Mutating a nanobody against a DUF1934 domain-containing protein

Target, the DUF1934 domain-containing protein from Cytobacillus horneckiae: MQYTVKLIELSTLIEEKAELEINGQRVVAFINSCPFEINQRGQYLVEMELTIFDDLVISKIDSDEKGIEQIGDSFSYFIRGTLNIDTGNIDAGILFDVDSEFLFDYGYLHNQNVQIRVDRLSVDFIG

Starting nanobody, numbered sequentially along the chain: DVQLVESGGGLVQAGGSLRLSCAASGFTFSDYVMYWGRQAPGKGREWVSGIDNLGIISAYASSVKGRFTISRDNAKNTLYLQMNNLKPEDTALYYCVKGGRIIDGETYIRRGGHYWGQGTQVTVSS

Modelled complex:
């Protein structure tokens, strides 16, 4: 899914680490690709995906709270929102596409408030 | 060995009903999400319905909602799909699928962790 982001900071220590602002919300993103010159105050178009290395962990939650929460000082996030299997996304205030590979496992949670754990928010800079 | 054996398919006229069953063995049935998928000729696999490990939370693809009912009997290790008001577009090979493991309300889903049954054919004539 594509987003217009504001680049807040590129890490000088971790080449793939970027701090972005998306819809007024600060996120730590992992850079998959960036084929052009970046400056820290520019706005950019990115393709963003949820990256899961091992297990997708998902649960129903009773709260209708929407948002994302960084897990410690890592690339990992909890994402809280409403799951819609017809549109293939979780509405956490920011819409995230969910991987259709896992649809058959989490489809029973359609239209429920859920929390998922992802290993990183990964971006490809487009322009 | 995980085994999923579907039954209850057949030929039925449009507007008719069928009940599919899936006998499960080789795993702790009550720990797992279960679901039904289907595949029409020349098409990819489609998610139809899913149900949590206790039979409390279930959901349906929009194409079947209101016509199909998923259920499970954990004492008998059996998954069911009641299909009512069948339409020709419901014609497909229907698969029982073992999904993710539920531990304390969390569903753990490993890539390639699914097991699919052999399927049972449902044919709906006009």

All structures and binding effects were computed rather than measured.

1. Mutating glycine 50 to valine in the binder's CDR2 was predicted to impair binding severely. Glycine had only grazed target Tyr108, whereas valine pressed against target Gly107 and Tyr108. Binder Arg110 and Arg111 gained contacts, but Trp47 lost target Leu103 and Ala59 lost target Tyr108. There was probably too little room for a branched side chain.

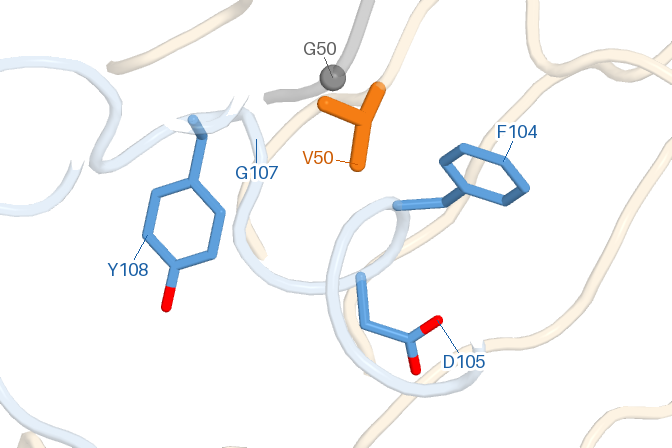
Glycine 50 to valine near target Phe104, Asp105, Gly107 and Tyr108, with the old residue gray, the new one orange and the target's residues blue. Only one of the repeated predictions is pictured each time, with dashes for its possible hydrogen bonds; the text follows the consensus of the predictions, so the two can differ.

2. For serine 58 to proline in CDR2, the prediction was a setback. Serine's faint contact with target Tyr108 disappeared, and binder Trp47 traded contact with target Leu103 for a hydrogen bond to the target Phe104 backbone. Proline restricts the backbone and may have distorted this stretch.

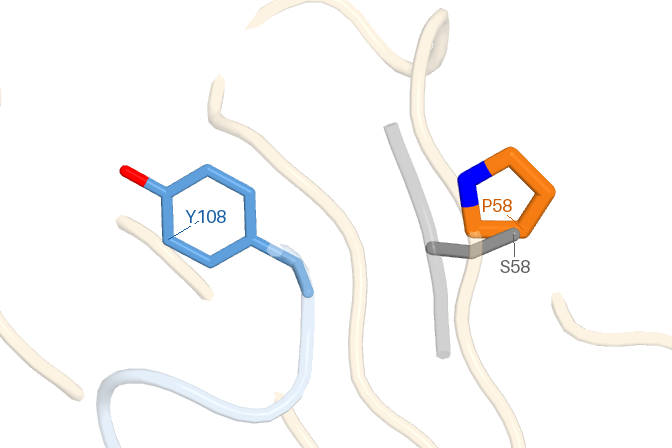
Serine 58 to proline, shown with target Tyr108.

3. With isoleucine 109 to tyrosine in CDR3, modelled binding was far weaker than in the current lead, still the starting design. Isoleucine had nestled against target Leu56, Phe102 and Asp105. Tyrosine kept the backbone hydrogen bond to Leu56 but lay against target Glu101, Phe102 and Tyr106, hydrogen bonding to Glu101. Binder Gly100 lost its bond to target Asp105, and Arg111 its salt bridge to target Asp99, suggesting that the larger ring disturbed the loop's fit.

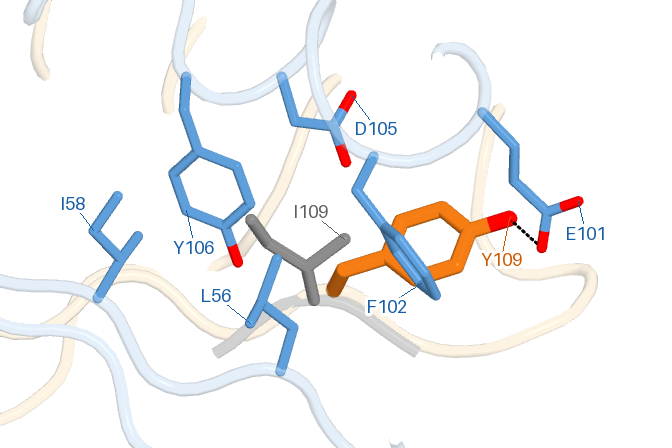
Isoleucine 109 to tyrosine among target Leu56, Glu101, Phe102, Asp105 and Tyr106.

4. Leucine 54 to arginine in CDR2 was expected to raise affinity, and this variant became the current lead. Neither residue touched the target consistently, so any benefit was presumably indirect. Binder Tyr35 reached target Gly107, Val97 reached target Phe104, and Trp47 hydrogen bonded to the target Leu103 backbone, while some CDR3 contacts lapsed. Added positive charge might suit this acidic site, but the contacts did not settle the cause.

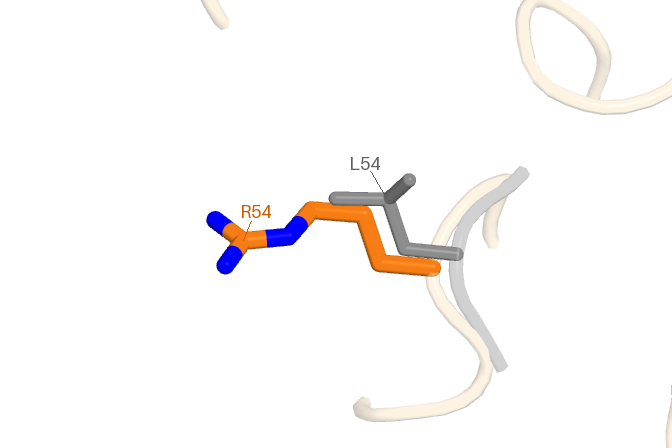
Leucine 54 to arginine, with no target residue close enough to draw.

5. Taken together, tyrosine 35 to phenylalanine, isoleucine 57 to phenylalanine and alanine 59 to valine strongly disfavored predicted binding. Without its hydroxyl, binder residue 35 lost a hydrogen bond to the target Asp105 backbone and touched only Phe104. Residue 57 let go of target Lys60, Tyr108 and Gln112, while residue 59 kept its partners. The losses seemed to outweigh the salt bridges regained by binder Arg111, though no mutation could be blamed individually.

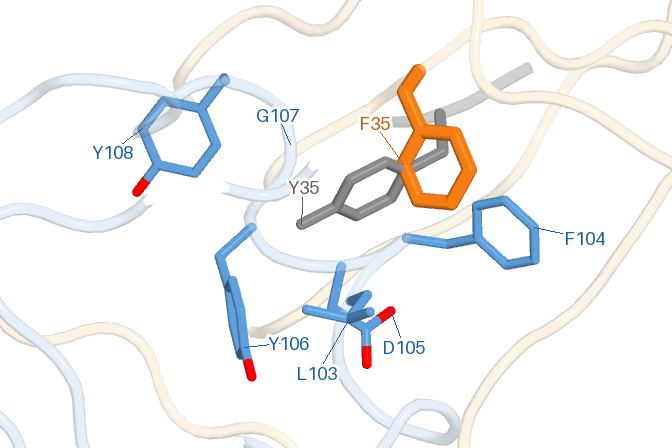
Tyrosine 35 to phenylalanine beside target Phe104, Asp105, Gly107 and Tyr108.

6. Tyrosine 108 to arginine in the binder's CDR3 was a probable wash in the model, and the current lead stayed. Both side chains rested against target Val57, so arginine's long aliphatic stem apparently served as well as the ring.

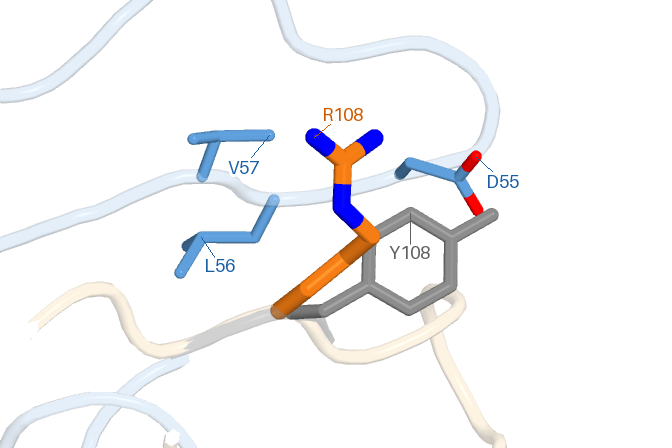
Binder tyrosine 108 to arginine beside target Asp55, Leu56 and Val57.

7. For arginine 111 to proline in CDR3, the computed result was a setback. Contact with target Phe102 survived, but hydrogen bonds to the backbones of target Ile52 and Asp54 did not. Proline has neither a backbone NH nor a side-chain donor, which likely explained the loss.

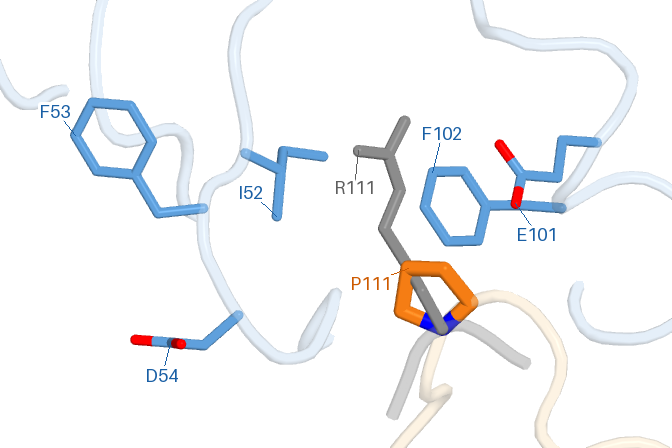
Arginine 111 to proline near target Ile52, Asp54 and Phe102.

8. With isoleucine 102 to threonine, tyrosine 108 to arginine and histidine 114 to aspartate, all in CDR3, predicted binding was stronger than in the current lead. All three were carried forward alongside Arg54. Binder Arg108 kept target Val57 and formed a salt bridge with target Asp55, despite lying near the target's positive Arg117. Thr102 gave up a marginal contact with target Tyr108. Asp114 lost histidine's hydrogen bonds to target Phe104 and Asp105 and put a like charge beside the latter. Elsewhere, binder Trp47, Ile57 and Gly100 gained contacts while Tyr35 lost some. These mixed changes did not clearly explain the gain, and since Arg108 alone had been neutral, the credit belonged to the set.

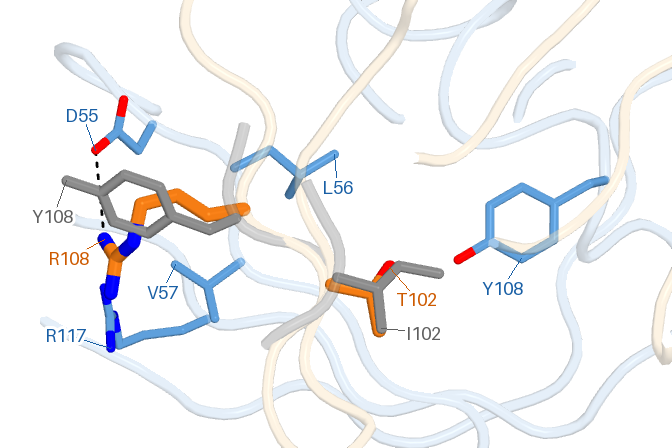
Binder tyrosine 108 to arginine and isoleucine 102 to threonine, with target Asp55, Val57, Tyr108 and Arg117.

9. Arginine 111 to asparagine in the binder was expected to lower affinity sharply, and the complex could not be modelled reliably. Arginine had formed salt bridges with target Asp99 and Glu101, leaned on Phe102 and hydrogen bonded to the target backbone from Ile52 to Asp54. Short, neutral asparagine probably could not sustain that network.

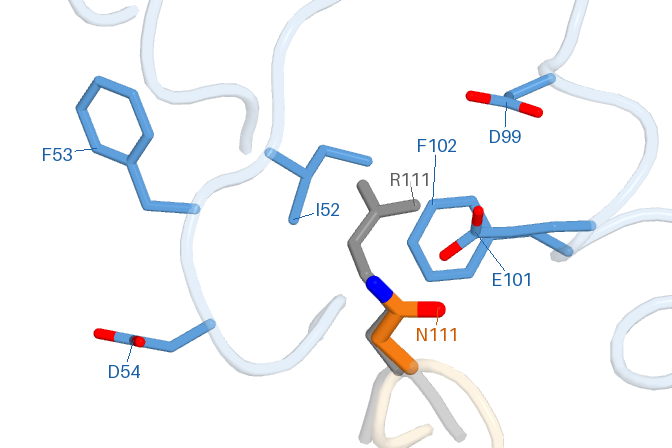
Arginine 111 to asparagine with target Ile52, Phe53, Asp54, Asp99 and Glu101.

10. As a group, tyrosine 35 to lysine, alanine 59 to glycine and arginine 108 to lysine heavily disfavored computed binding, leaving no dependable binding arrangement. In the current lead, these positions had touched the target at Phe104 and Asp105, at Tyr108, and at Asp55 and Val57, respectively. Replacing a ring with a charge beside Phe104 may have hurt, but that mutation was not isolated.

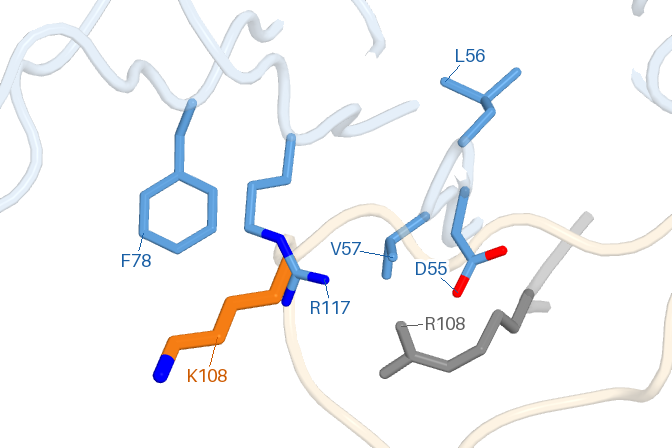
Arginine 108 to lysine, overlaid on the earlier design's pose, with target Asp55, Val57 and Arg117.

11. Serine 58 to arginine was predicted to be a major impairment. The light touch on target Tyr108 vanished and binder Gly100 lost its hydrogen bond to target Asp105, while Ile109 picked up target Tyr106. Such small shifts hardly explained the size of the drop. Together with the proline variant, it suggested that serine supported the local shape of CDR2.

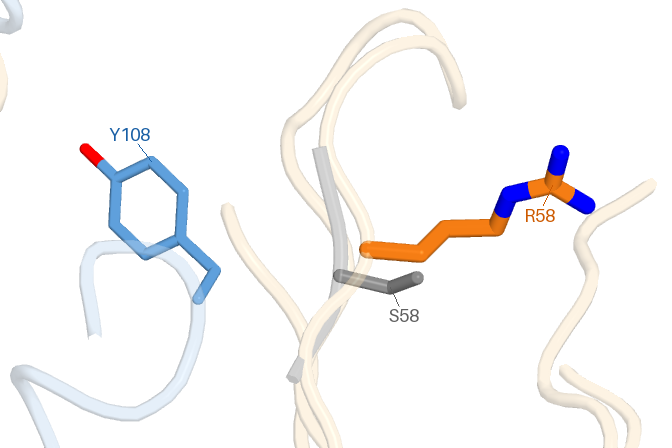
Serine 58 to arginine, shown with target Tyr108.

12. For tyrosine 35 to tryptophan, isoleucine 57 to tryptophan and arginine 108 to tyrosine, the prediction was a step back. Binder Trp35 kept target Phe104 and hydrogen bonded to Asp105, but Trp57 lost target Tyr108 and Leu109, and the restored tyrosine gave up the salt bridge to target Asp55. Binder Gly100 and Trp116 also lost contacts. Either added bulk or lost charge could have been responsible.

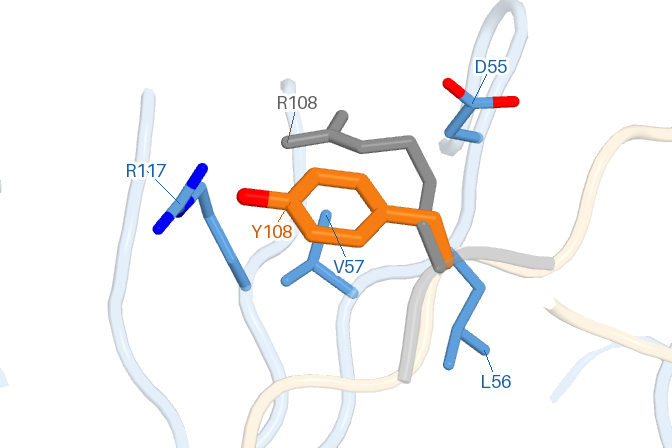
Binder arginine 108 to tyrosine beside target Asp55, Val57 and Arg117.

13. When isoleucine 109 to tyrosine was tried on the newer background, modelled binding was weaker than in the current lead. Tyrosine kept the backbone pairing with target Leu56, reached Ile58 and hydrogen bonded to the Asp105 backbone, but left Phe102. Binder Gly100 again lost its bond to target Asp105, and Trp47 and Ile57 lost contacts too. In both backgrounds, the ring seemed to gain partners at the expense of the surrounding interface.

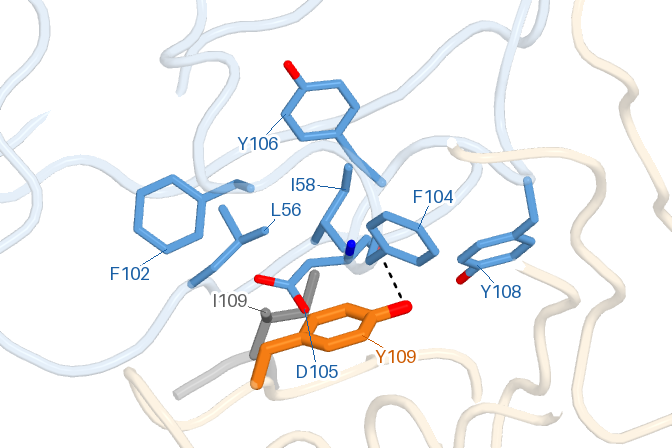
Isoleucine 109 to tyrosine among target Leu56, Ile58, Phe102 and Asp105.

14. Isoleucine 51 to alanine in CDR2 was expected to leave affinity about the same, and it was not kept. Both residues merely brushed target Tyr108, so this side chain probably contributed little to the interface.

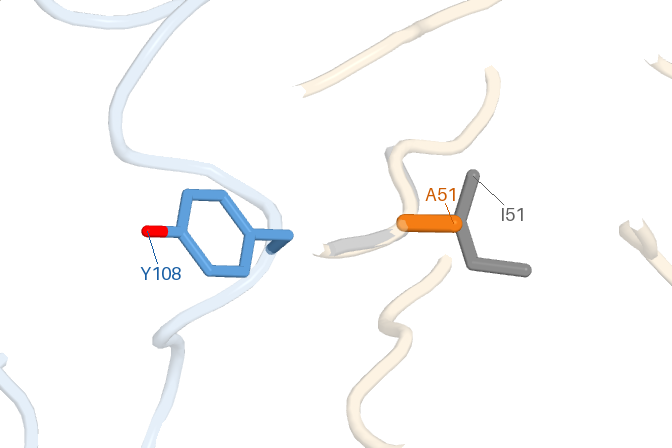
Isoleucine 51 to alanine, shown with target Tyr108.

15. In combination, valine 33 to tryptophan, serine 58 to valine and isoleucine 109 to phenylalanine strongly disfavored predicted binding, and the binder could not be placed with confidence. Val33 and, marginally, Ser58 had touched target Tyr108, while Ile109 had fitted against target Leu56 and Phe102. Crowding by the new rings was plausible, although position 58 had also been sensitive on its own.

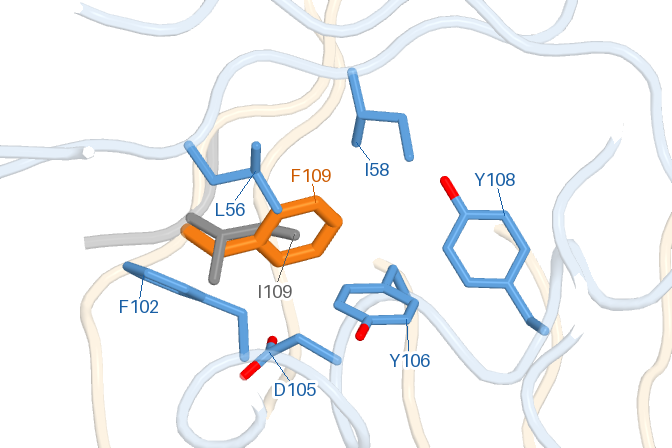
Isoleucine 109 to phenylalanine, overlaid on the earlier design's pose, with target Leu56, Phe102 and Asp105.

16. Isoleucine 109 to proline, arginine 111 to tyrosine and aspartate 114 to serine amounted to a large predicted impairment, with no trustworthy model of the complex. Proline cannot donate a backbone hydrogen bond to target Leu56, and tyrosine cannot form salt bridges with target Asp99 and Glu101. Those limitations probably outweighed any relief from removing the negative charge near target Asp105.

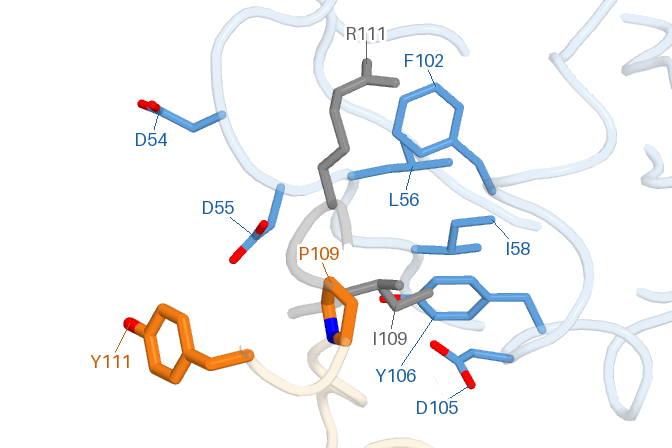
Isoleucine 109 to proline and arginine 111 to tyrosine, with target Asp54, Leu56, Phe102 and Asp105.

17. For valine 33 to threonine, glycine 50 to phenylalanine and glycine 112 to leucine, the computed result was a severe setback, and the binder's placement became uncertain. Val33 and Gly50 had bordered target Tyr108, and the Gly112 backbone had hydrogen bonded to target Glu101. Crowding at position 50 would agree with the earlier valine variant, but the individual effects could not be separated.

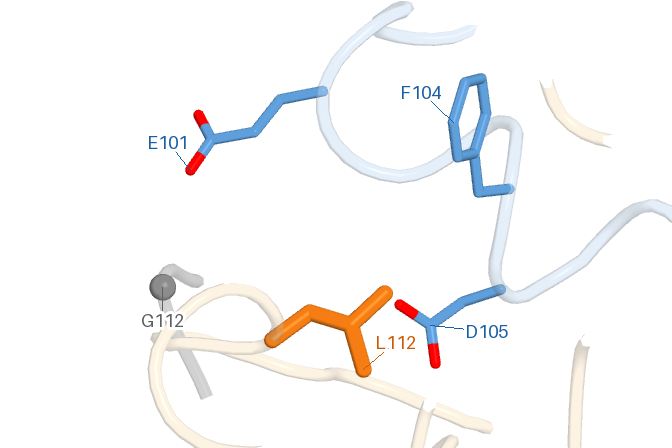
Glycine 112 to leucine, overlaid on the earlier design's pose, with target Glu101, Phe104 and Asp105.

The best design overall was variant 8, which carried leucine 54 to arginine, isoleucine 102 to threonine, tyrosine 108 to arginine and histidine 114 to aspartate. It was predicted to bind far better than the starting nanobody, with a confidently modelled interface.

Final sequence: DVQLVESGGGLVQAGGSLRLSCAASGFTFSDYVMYWGRQAPGKGREWVSGIDNRGIISAYASSVKGRFTISRDNAKNTLYLQMNNLKPEDTALYYCVKGGRTIDGETRIRRGGDYWGQGTQVTVSS

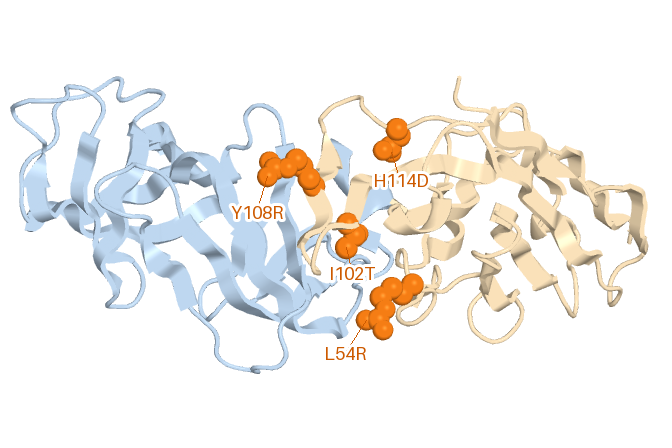
The final complex, with the target pale blue, the binder pale orange and the side chains that differ from the start as orange spheres.

The predictions favored a CDR3 that paired its backbone with the target's, binder Thr107, Ile109 and Arg111 meeting target Ile58, Leu56 and Asp54. Position 109 did best with aliphatic isoleucine against target Leu56 and Phe102, and position 111 with a long, positive arginine reaching target Asp99 and Glu101. Binder Arg108 and Arg110 paired with target Asp55, although Arg108 came out ahead only alongside Thr102 and Asp114. Binder Arg54 helped without steady contact.

The rest of the modelled interface centered on the target's aromatic residues, with binder Tyr35, Trp47 and Trp116 against Phe104, and the smaller Val33, Asp52, Ile57 and Ala59 around Tyr108. The predictions argued against enlarging binder Gly50, replacing Ser58 or Arg111, or putting tyrosine at 109. Aromatic rings at 33 and 57 and replacements for Tyr35 also fared poorly, but were tried only in combination with other mutations.